The target is a STAS domain-containing protein from an unclassified Streptomyces.

Target sequence: MDWLRVSSRRHKGWTVVEVSGELDVATRNQLGDHLEEVIAAHTPARVVLDMSQLEFCDASGLSVLVAAHHAAKDRQGQLRLVCPQRRIRRLLQITELSDVMPVFDTVAQATATVQDREEEVLQPWPHLEGN

Starting minibinder sequence: DDEEEEIRILIRLFNIILEKALEILEEPDEDEDDEEELEEVKEFYRMNSRGLSSLIRLMDSNKGDGAFSKDREELKEKAEKLKELLRN

Predicted starting complex, target first:
């Protein structure tokens, strides 16, 4: 049975969203809805998604990160990812999402810099030219 | 609309995964990591097969005007090719 738990807190000017369980087609909307809410709450929308407690993640689950990236950027912010798991990090690499969103091993690392320069170095994901 | 944009994001994600998987399996080189790469591709296919099936069904639901018919056929073709390569 697929489960996802999502919670968030403020930390050093970032909203840290913690997610655990399985992120897939059955659970992704729960994360997507939460990300939409926290992104809308602040300008600039600085969000760290802490994926370190995920047990499973597939490409269907990752689709909500693309939308969240666009939404955060539209509100002058950034979505950063915390993903120490080799398997999920490899999926982020293969899908080229790690080229768009900075990926860190820990929340401490992800919140240590608030510089927007890292976003300027990252390649845009092709779906970004739209609306 | 938002549902159409979601479908296009999914199509792109699965195309990238399938294309990378096919590149790995069709790589001609004598790489020390060939067995490890094969197992990685098998694992990624296993991880994503339910999501891909779900996307194809979603595209079938929206096919009334043909908006995703080309993308659906391309995804199906890549998935069939990948499945065939993994049977060895």
């Amino acid at each position: 049975m697929d489960w996802l738990r999502v919670s968030s807190r403020r930390h050093k000017g970032w909203t840290v969203v913690e997610v655990s369980g399985e992120l897939d087609v059955a659970t992704r909307n729960q994360l997507g809805d939460h990300l939409e809410e926290v992104i809308a709450a602040h300008t600039p929308a600085r969000v760290v998604l802490d994926m370190s407690q995920l047990e499973f993640c597939d490409a269907s689950g990752l689709s909500v990160l693309v939308a969240a990236h666009h939404a955060a950027k539209d509100r002058q912010g950034q979505l950063r990812l915390v993903c120490p798991q080799r398997r999920i990090r490899r999926l982020l690499q293969i899908t080229e999402l790690s080229d768009v969103m900075p990926v860190f091993d820990t929340v401490a690392q992800a919140t240590a810099t608030v510089q927007d320069r890292e976003e300027e170095v990252l390649q845009p994901w092709p779906h970004l030219e739209g609306n | 609309d938002d549902e159409e944009e979601e479908i296009r994001i999914l199509i792109r994600l699965f195309n990238i995964i399938l294309e990378k998987a096919l590149e790995i399996l069709e790589e001609p080189d004598e790489d020390e990591d060939d067995e490890e790469e094969l197992e990685e591709v098998k694992e990624f296919y296993r991880m994503n097969s339910r999501g891909l099936s779900s996307l194809i069904r979603l595209m079938d639901s929206n096919k009334g005007d043909g908006a995703f018919s080309k993308d659906r056929e391309e995804l199906k073709e890549k998935a069939e090719k990948l499945k065939e390569l993994l049977r060895n």

All structures and binding outcomes here are computational predictions, and none has been measured.

## Variant 1: positions 9 and 17

Ile9Ser and Ile17Thr together have a strongly negative predicted effect. In the parent sequence, both isoleucines sit on the binder's first helix, Ile9 against target Ser63, Val66 and His127, and Ile17 against target Leu91 and Thr95. The variant cannot be placed reliably on the target. Lost nonpolar packing, perhaps beside Val66, is a plausible cause, and neither mutation is kept.

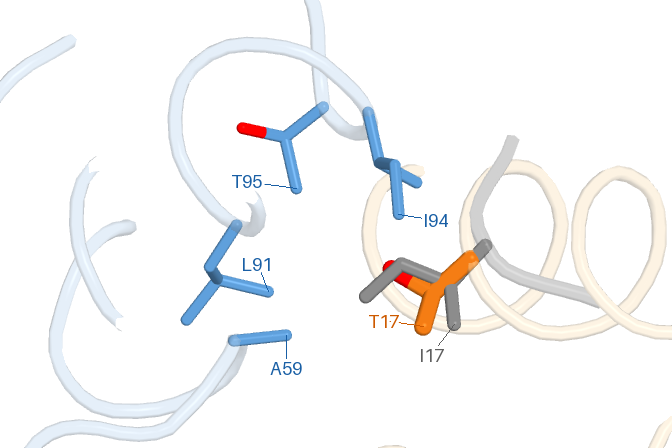
Ile17Thr is shown near target Ala59, Leu91, Ile94 and Thr95, with the old side chain gray, the new one orange and target residues blue. Dashes in these pictures mark polar contacts in a single prediction; the description keeps to bonds found in a majority of the models.

## Variant 2: positions 13 and 43

With Leu13Thr and Glu43Arg, the predicted effect is strongly negative, and no dependable binding arrangement emerges. Binder Leu13 normally nestles among target Ala59, Ser63, Thr95, Leu97 and Trp125, a space that the shorter, more polar threonine probably fills poorly. On the second helix, Glu43Arg puts a positive charge where the parent has a salt bridge to target Arg87. Either could be responsible, and the parent sequence stays.

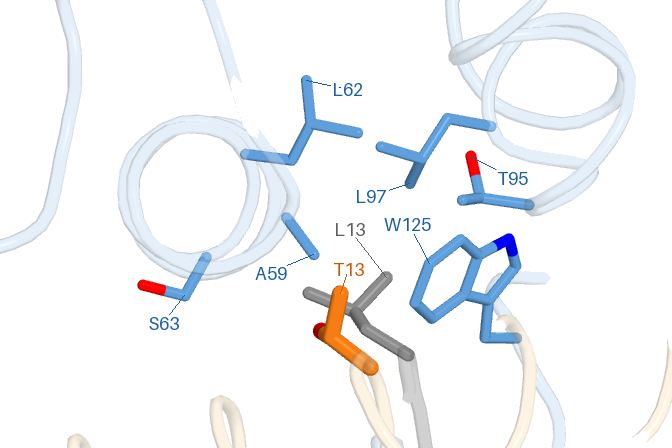
Leu13Thr is shown with target Ala59, Ser63, Thr95, Leu97 and Trp125.

## Variant 3: positions 9, 17 and 43

The predicted effect of Ile9Met, Ile17Leu and Glu43Asp is neutral. Binder Met9 still meets target Ser63 and Val66 but loses His127. Leu17 only grazes target Ala59, Leu91 and Ile94, while Asp43 preserves the salt bridge to target Arg87. Keeping each position's chemical character may explain the tolerance, but the parent sequence is not displaced.

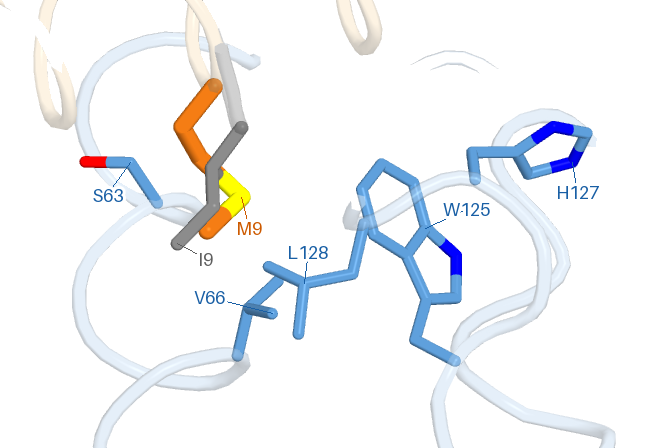
Ile9Met is shown beside target Ser63, Val66 and His127.

## Variant 4: positions 10, 24 and 47

Combining Leu10Phe, Ile24Pro and Met47Asp gives a strongly negative predicted effect. Binder Phe10 keeps target Arg28 and Ser60 but trades Ser63 for Val25. Pro24 loses a faint contact with target Arg90. Asp47 stays against target Phe56 and turns methionine's packing on Arg87 into a salt bridge.

Elsewhere, binder Phe14 gains target Ser60 and binder Ile16 leaves target Thr95. The bulky ring may shift the first helix, or proline, which lacks a backbone amide hydrogen, may disrupt it. All three mutations are dropped.

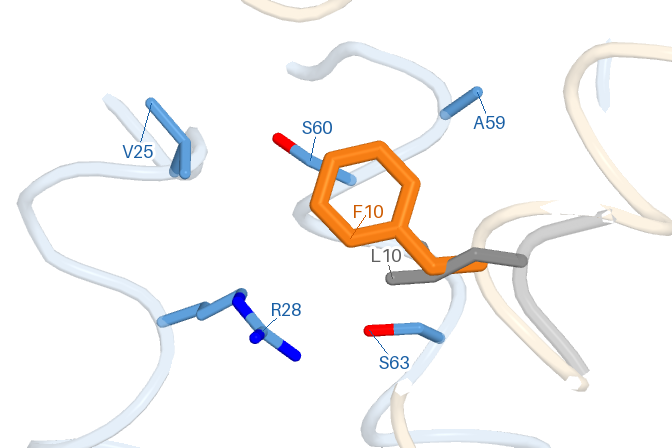
Leu10Phe is shown among target Val25, Arg28, Ser60 and Ser63.

## Variant 5: positions 10 and 17

Leu10Asp and Ile17Ser prove neutral in their predicted effect. Where binder Leu10 rests on target Arg28, Ser60 and Ser63, aspartate forms a salt bridge with Arg28 and a hydrogen bond with Ser63. Ser17 keeps target Thr95 and exchanges Leu91 for Ile94.

Binder Lys20 also gains a salt bridge to target Glu96, while binder Leu13 loses target Ala59 and Thr95. New polar interactions seem to offset lost packing, and the parent sequence remains.

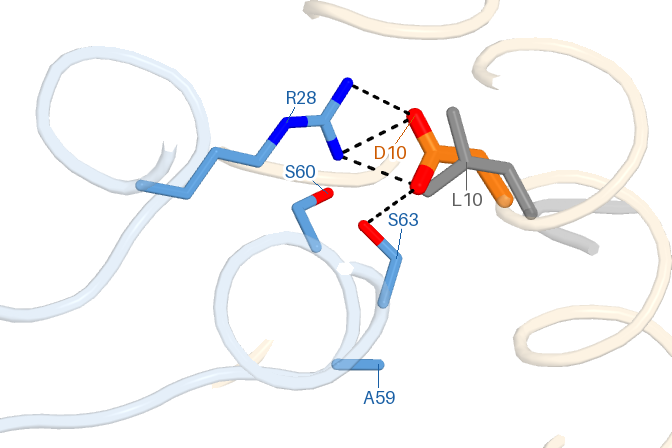
Leu10Asp is shown with target Arg28, Ser60 and Ser63.

## Variant 6: positions 14 and 40

For Phe14Arg with Glu40Arg, the predicted effect is strongly negative, leaving the binder's placement uncertain. In the parent, Phe14 covers target Ala59, and Glu40 on the second helix both lies against target Arg90 and forms a salt bridge with it. The mutations would put a charge beside a nonpolar methyl group and turn an attraction into a repulsion. Either could account for the result, and neither is retained.

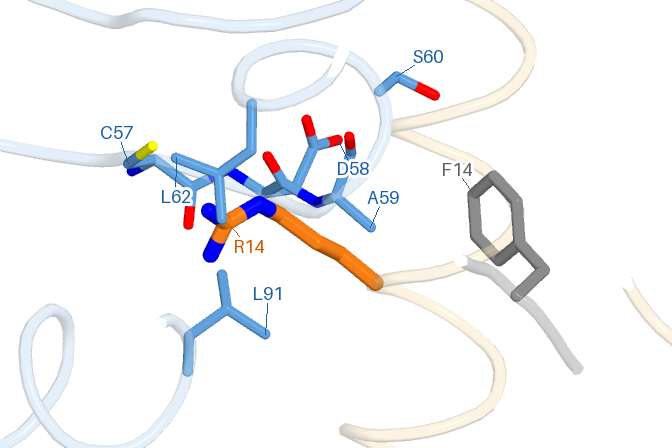
Phe14Arg, laid onto the parent's pose, is shown near target Asp58, Ala59 and Ser60.

## Variant 7: positions 5, 10 and 48

Glu5Asp, Leu10Gly and Asn48Val have a negative predicted effect. Binder position 5 has no consistent target contact before or after. Gly10 gives up leucine's packing, only brushes target Ser63 and may loosen the helix. Val48 loses the hydrogen bond from asparagine to the backbone of target Ala59, which its nonpolar side chain cannot make. These losses probably outweigh small packing gains elsewhere, and the parent sequence stands.

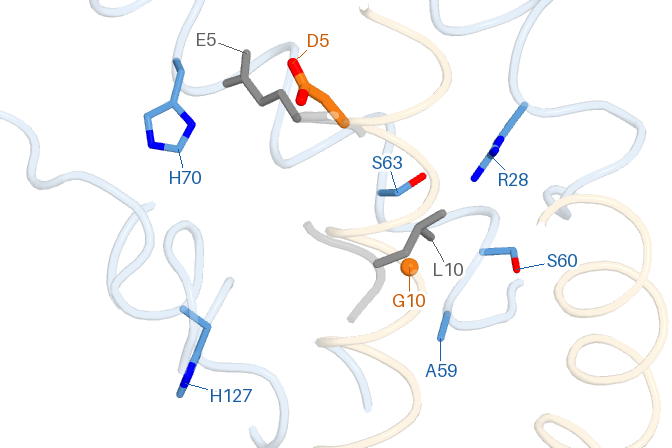
Leu10Gly and Glu5Asp are shown with target Arg28, Ser60, Ser63 and His127.

## Variant 8: positions 9 and 16

Ile9Val and Ile16Asn have a positive predicted effect. The smaller binder Val9 keeps target Ser63 and Val66 while releasing His127. Asn16 loses target Trp125 but stays against Thr95 and adds a hydrogen bond to its backbone. Binder Ile17 gains target Ile94, whereas binder Leu10 loses target Arg28, and binder Arg12 and Leu13 lose Trp125.

The new hydrogen bond may help fix the helix in place, although valine's contribution cannot be separated from it. This variant becomes the parent sequence.

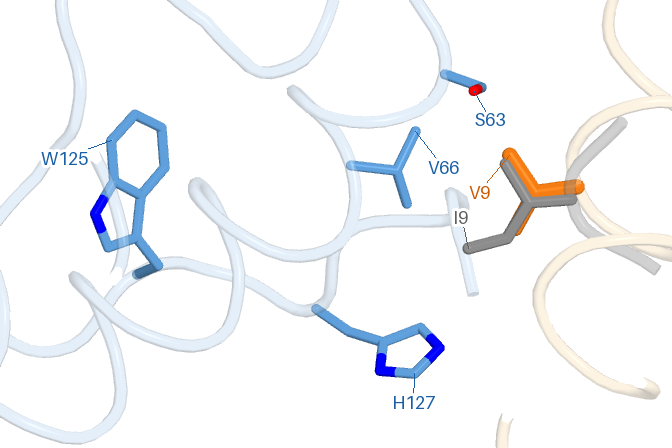
Ile9Val is shown beside target Ser63, Val66 and His127.

## Variant 9: positions 10 and 40

The predicted effect is strongly negative when Leu10Phe accompanies Glu40Gln, and the model finds no convincing complex. Binder Leu10 now rests on target Ser60 and Ser63, where a rigid ring may fit badly, as variant 4 also suggests. Glutamine has roughly glutamate's shape but lacks the charge for a salt bridge with target Arg90. Both mutations are discarded.

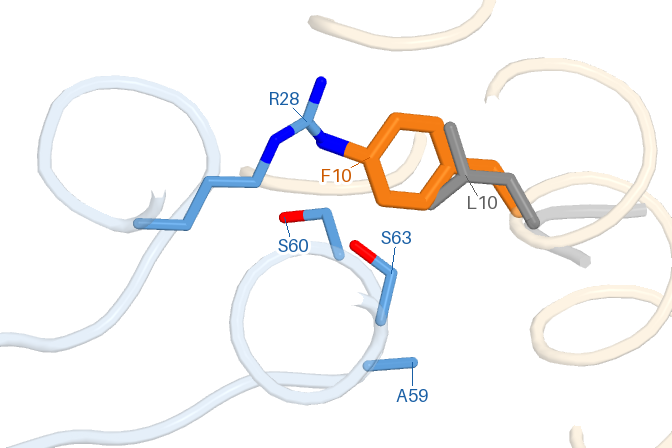
Leu10Phe is shown near target Arg28, Ser60 and Ser63.

## Variant 10: positions 10 and 13

Pairing Leu10Val with Leu13Glu produces a strongly negative predicted effect, with no trustworthy placement on the target. Valine is shorter than the leucine that reaches target Ser60 and Ser63, and it favors helices less. Glutamate would bring a charge among target Ala59, Ser63, Thr95 and Leu97, with no positive partner to compensate for shedding water. The parent sequence keeps both leucines.

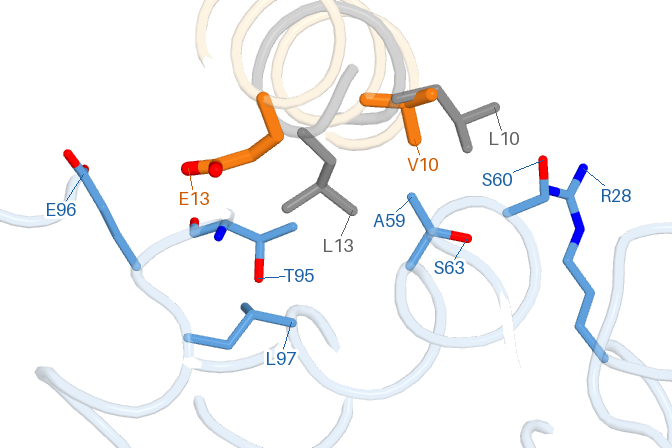
Leu13Glu and Leu10Val, laid onto the parent's pose, are shown with target Ala59, Ser60, Ser63, Thr95 and Leu97.

## Variant 11: positions 40 and 47

Glu40Leu and Met47Ile are predicted to have a strongly negative effect. Binder Leu40 loses the salt bridge to target Arg90 and hardly reaches that residue. Ile47 keeps target Phe56 but loses Arg87. Although binder Arg12 and Leu13 regain target Trp125, the second helix seems to have lost too much of its hold on the arginines. The parent sequence is unchanged.

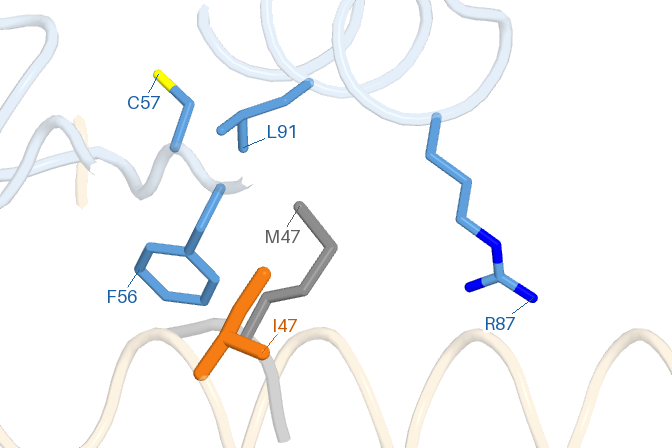
Met47Ile is shown with target Phe56, Arg87 and Leu91.

## Variant 12: positions 10, 14 and 40

Together, Leu10Val, Phe14Leu and Glu40Lys have a strongly negative predicted effect. The modelled complex is too uncertain to show new contacts. The first two mutations shrink binder side chains that cover target Ala59, Ser60 and Ser63, and the third replaces the acidic partner of target Arg90 with a like charge. Repulsion is a plausible contributor, though it is not isolated here. None is carried forward.

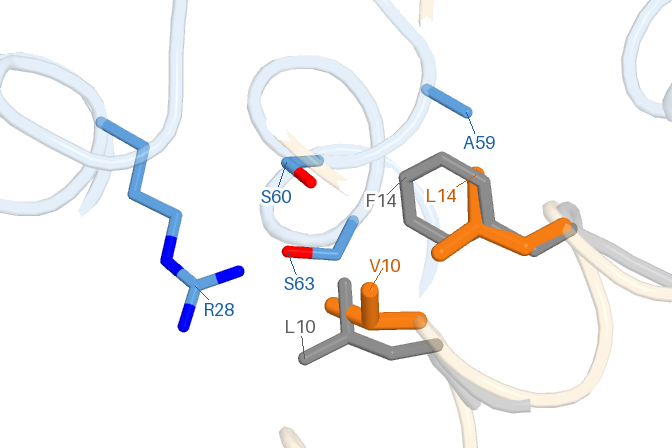
Leu10Val and Phe14Leu are shown near target Ala59, Ser60 and Ser63.

## Variant 13: positions 12 and 47

From Arg12Tyr and Met47Tyr comes a negative predicted effect. Binder Arg12 only skims target Glu96, whereas tyrosine forms a hydrogen bond with it and lies against target Trp125 and Pro126. Tyr47 preserves methionine's contacts with target Phe56 and Arg87, and binder Glu5 and Val9 gain target Leu128. The added contacts do not explain the decline, and the parent sequence holds.

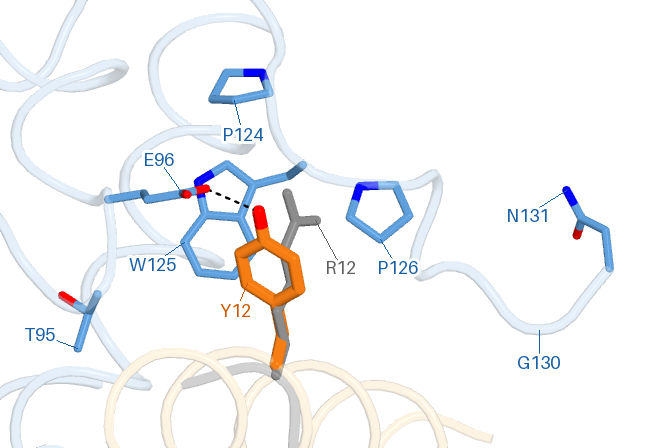
Arg12Tyr is shown with target Glu96, Trp125 and Pro126.

## Variant 14: positions 16 and 17

Asn16Asp with Ile17Tyr has a strongly negative predicted effect and yields no reliable complex. Aspartate lacks the amide through which binder Asn16 probably donates its hydrogen bond to the backbone of target Thr95. Tyrosine may also be too large for the space Ile17 occupies against target Leu91, Ile94 and Thr95. Both are set aside.

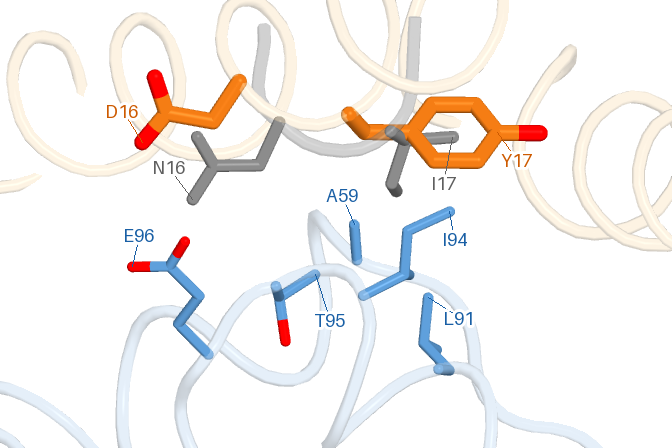
Ile17Tyr and Asn16Asp are shown among target Leu91, Ile94, Thr95 and Glu96.

## Variant 15: positions 43, 44 and 47

For Glu43Ser, Phe44Ile and Met47Asp, the predicted effect is positive. Binder Ser43 gives up the salt bridge to target Arg87, leaving only a slight contact. Ile44 just grazes target Ile94, where phenylalanine lies against Arg90, Leu91 and Ile94. Asp47 keeps target Phe56 but loses Arg87.

Meanwhile, binder Arg12 and Leu13 regain target Trp125. Smaller side chains may let the binder settle differently, but the contacts alone do not explain the gain, since Trp125 also returns in variant 11. Met47Asp is evidently compatible with improvement despite its presence in variant 4. This variant becomes the parent sequence.

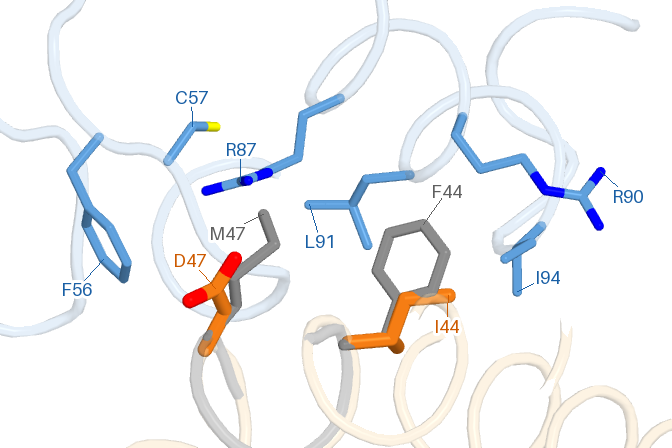
Phe44Ile and Met47Asp are shown with target Phe56, Arg87, Arg90, Leu91 and Ile94.

## Variant 16: positions 14 and 32

Phe14His and Glu32Gly have a neutral predicted effect. Binder His14 retains a flat ring but touches target Ala59 and Ser60 more lightly than phenylalanine does. Position 32 lies in a binder loop and has no lasting target contact in either form. The lighter packing appears tolerable, but neither mutation is adopted.

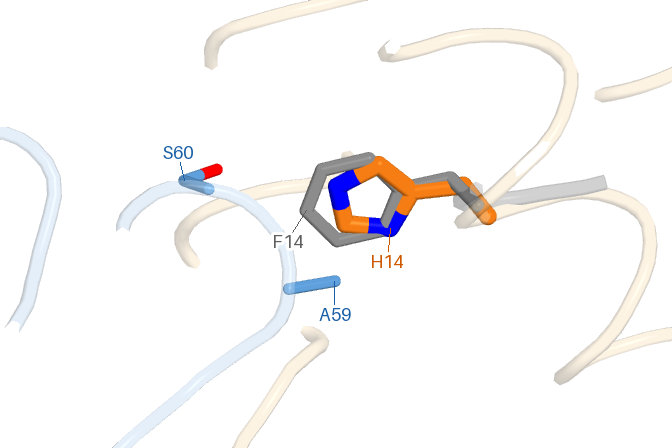
Phe14His is shown beside target Ala59 and Ser60.

## The final design and the target's preferences

Variant 15 is the best design overall, carrying Ile9Val, Ile16Asn, Glu43Ser, Phe44Ile and Met47Asp. Its interface is modelled with confidence, and it is predicted to bind better than the starting design.

Final sequence: DDEEEEIRVLIRLFNNILEKALEILEEPDEDEDDEEELEEVKSIYRDNSRGLSSLIRLMDSNKGDGAFSKDREELKEKAEKLKELLRN

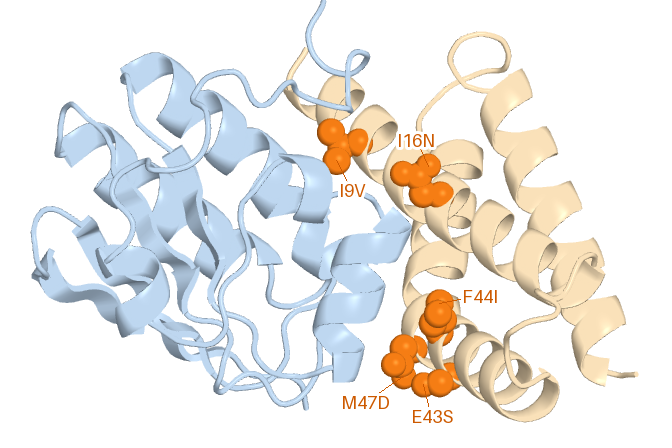
The whole final complex is shown with the target pale blue, the binder pale orange and side chains that differ from the start as orange spheres.

The predictions favor a first helix with mostly nonpolar contacts, centered on binder Leu13 against target Ala59, Ser63, Thr95, Leu97 and Trp125. Around it, they favor a compact nonpolar residue at binder position 9 against target Val66, a ring at 14 over target Ala59 and Ser60, and Asn16 bonding to the backbone of target Thr95. Leucine at 10 and isoleucine at 17 suit their sites, although aspartate and serine are tolerated there as a pair.

On the second helix, the predictions favor binder Glu40 opposite target Arg90 and Asn48 at the backbone of target Ala59. Smaller residues at 43, 44 and 47 work as a set, with Asp47 against target Phe56 and no need for a salt bridge to target Arg87. The final model also pairs binder Arg12 with target Glu96, binder Glu36 with target Arg86, and binder Arg50 with target Asp2 and Asp24, though their individual value is unknown.

Because every variant combines mutations, these preferences are inferences. The predictions argue most consistently against removing the negative charge at binder position 40, making 13 polar, or placing phenylalanine or valine at 10. With less evidence, they disfavor a bulky ring at 17, aspartate at 16, and tyrosines at 12 and 47, even where these add contacts.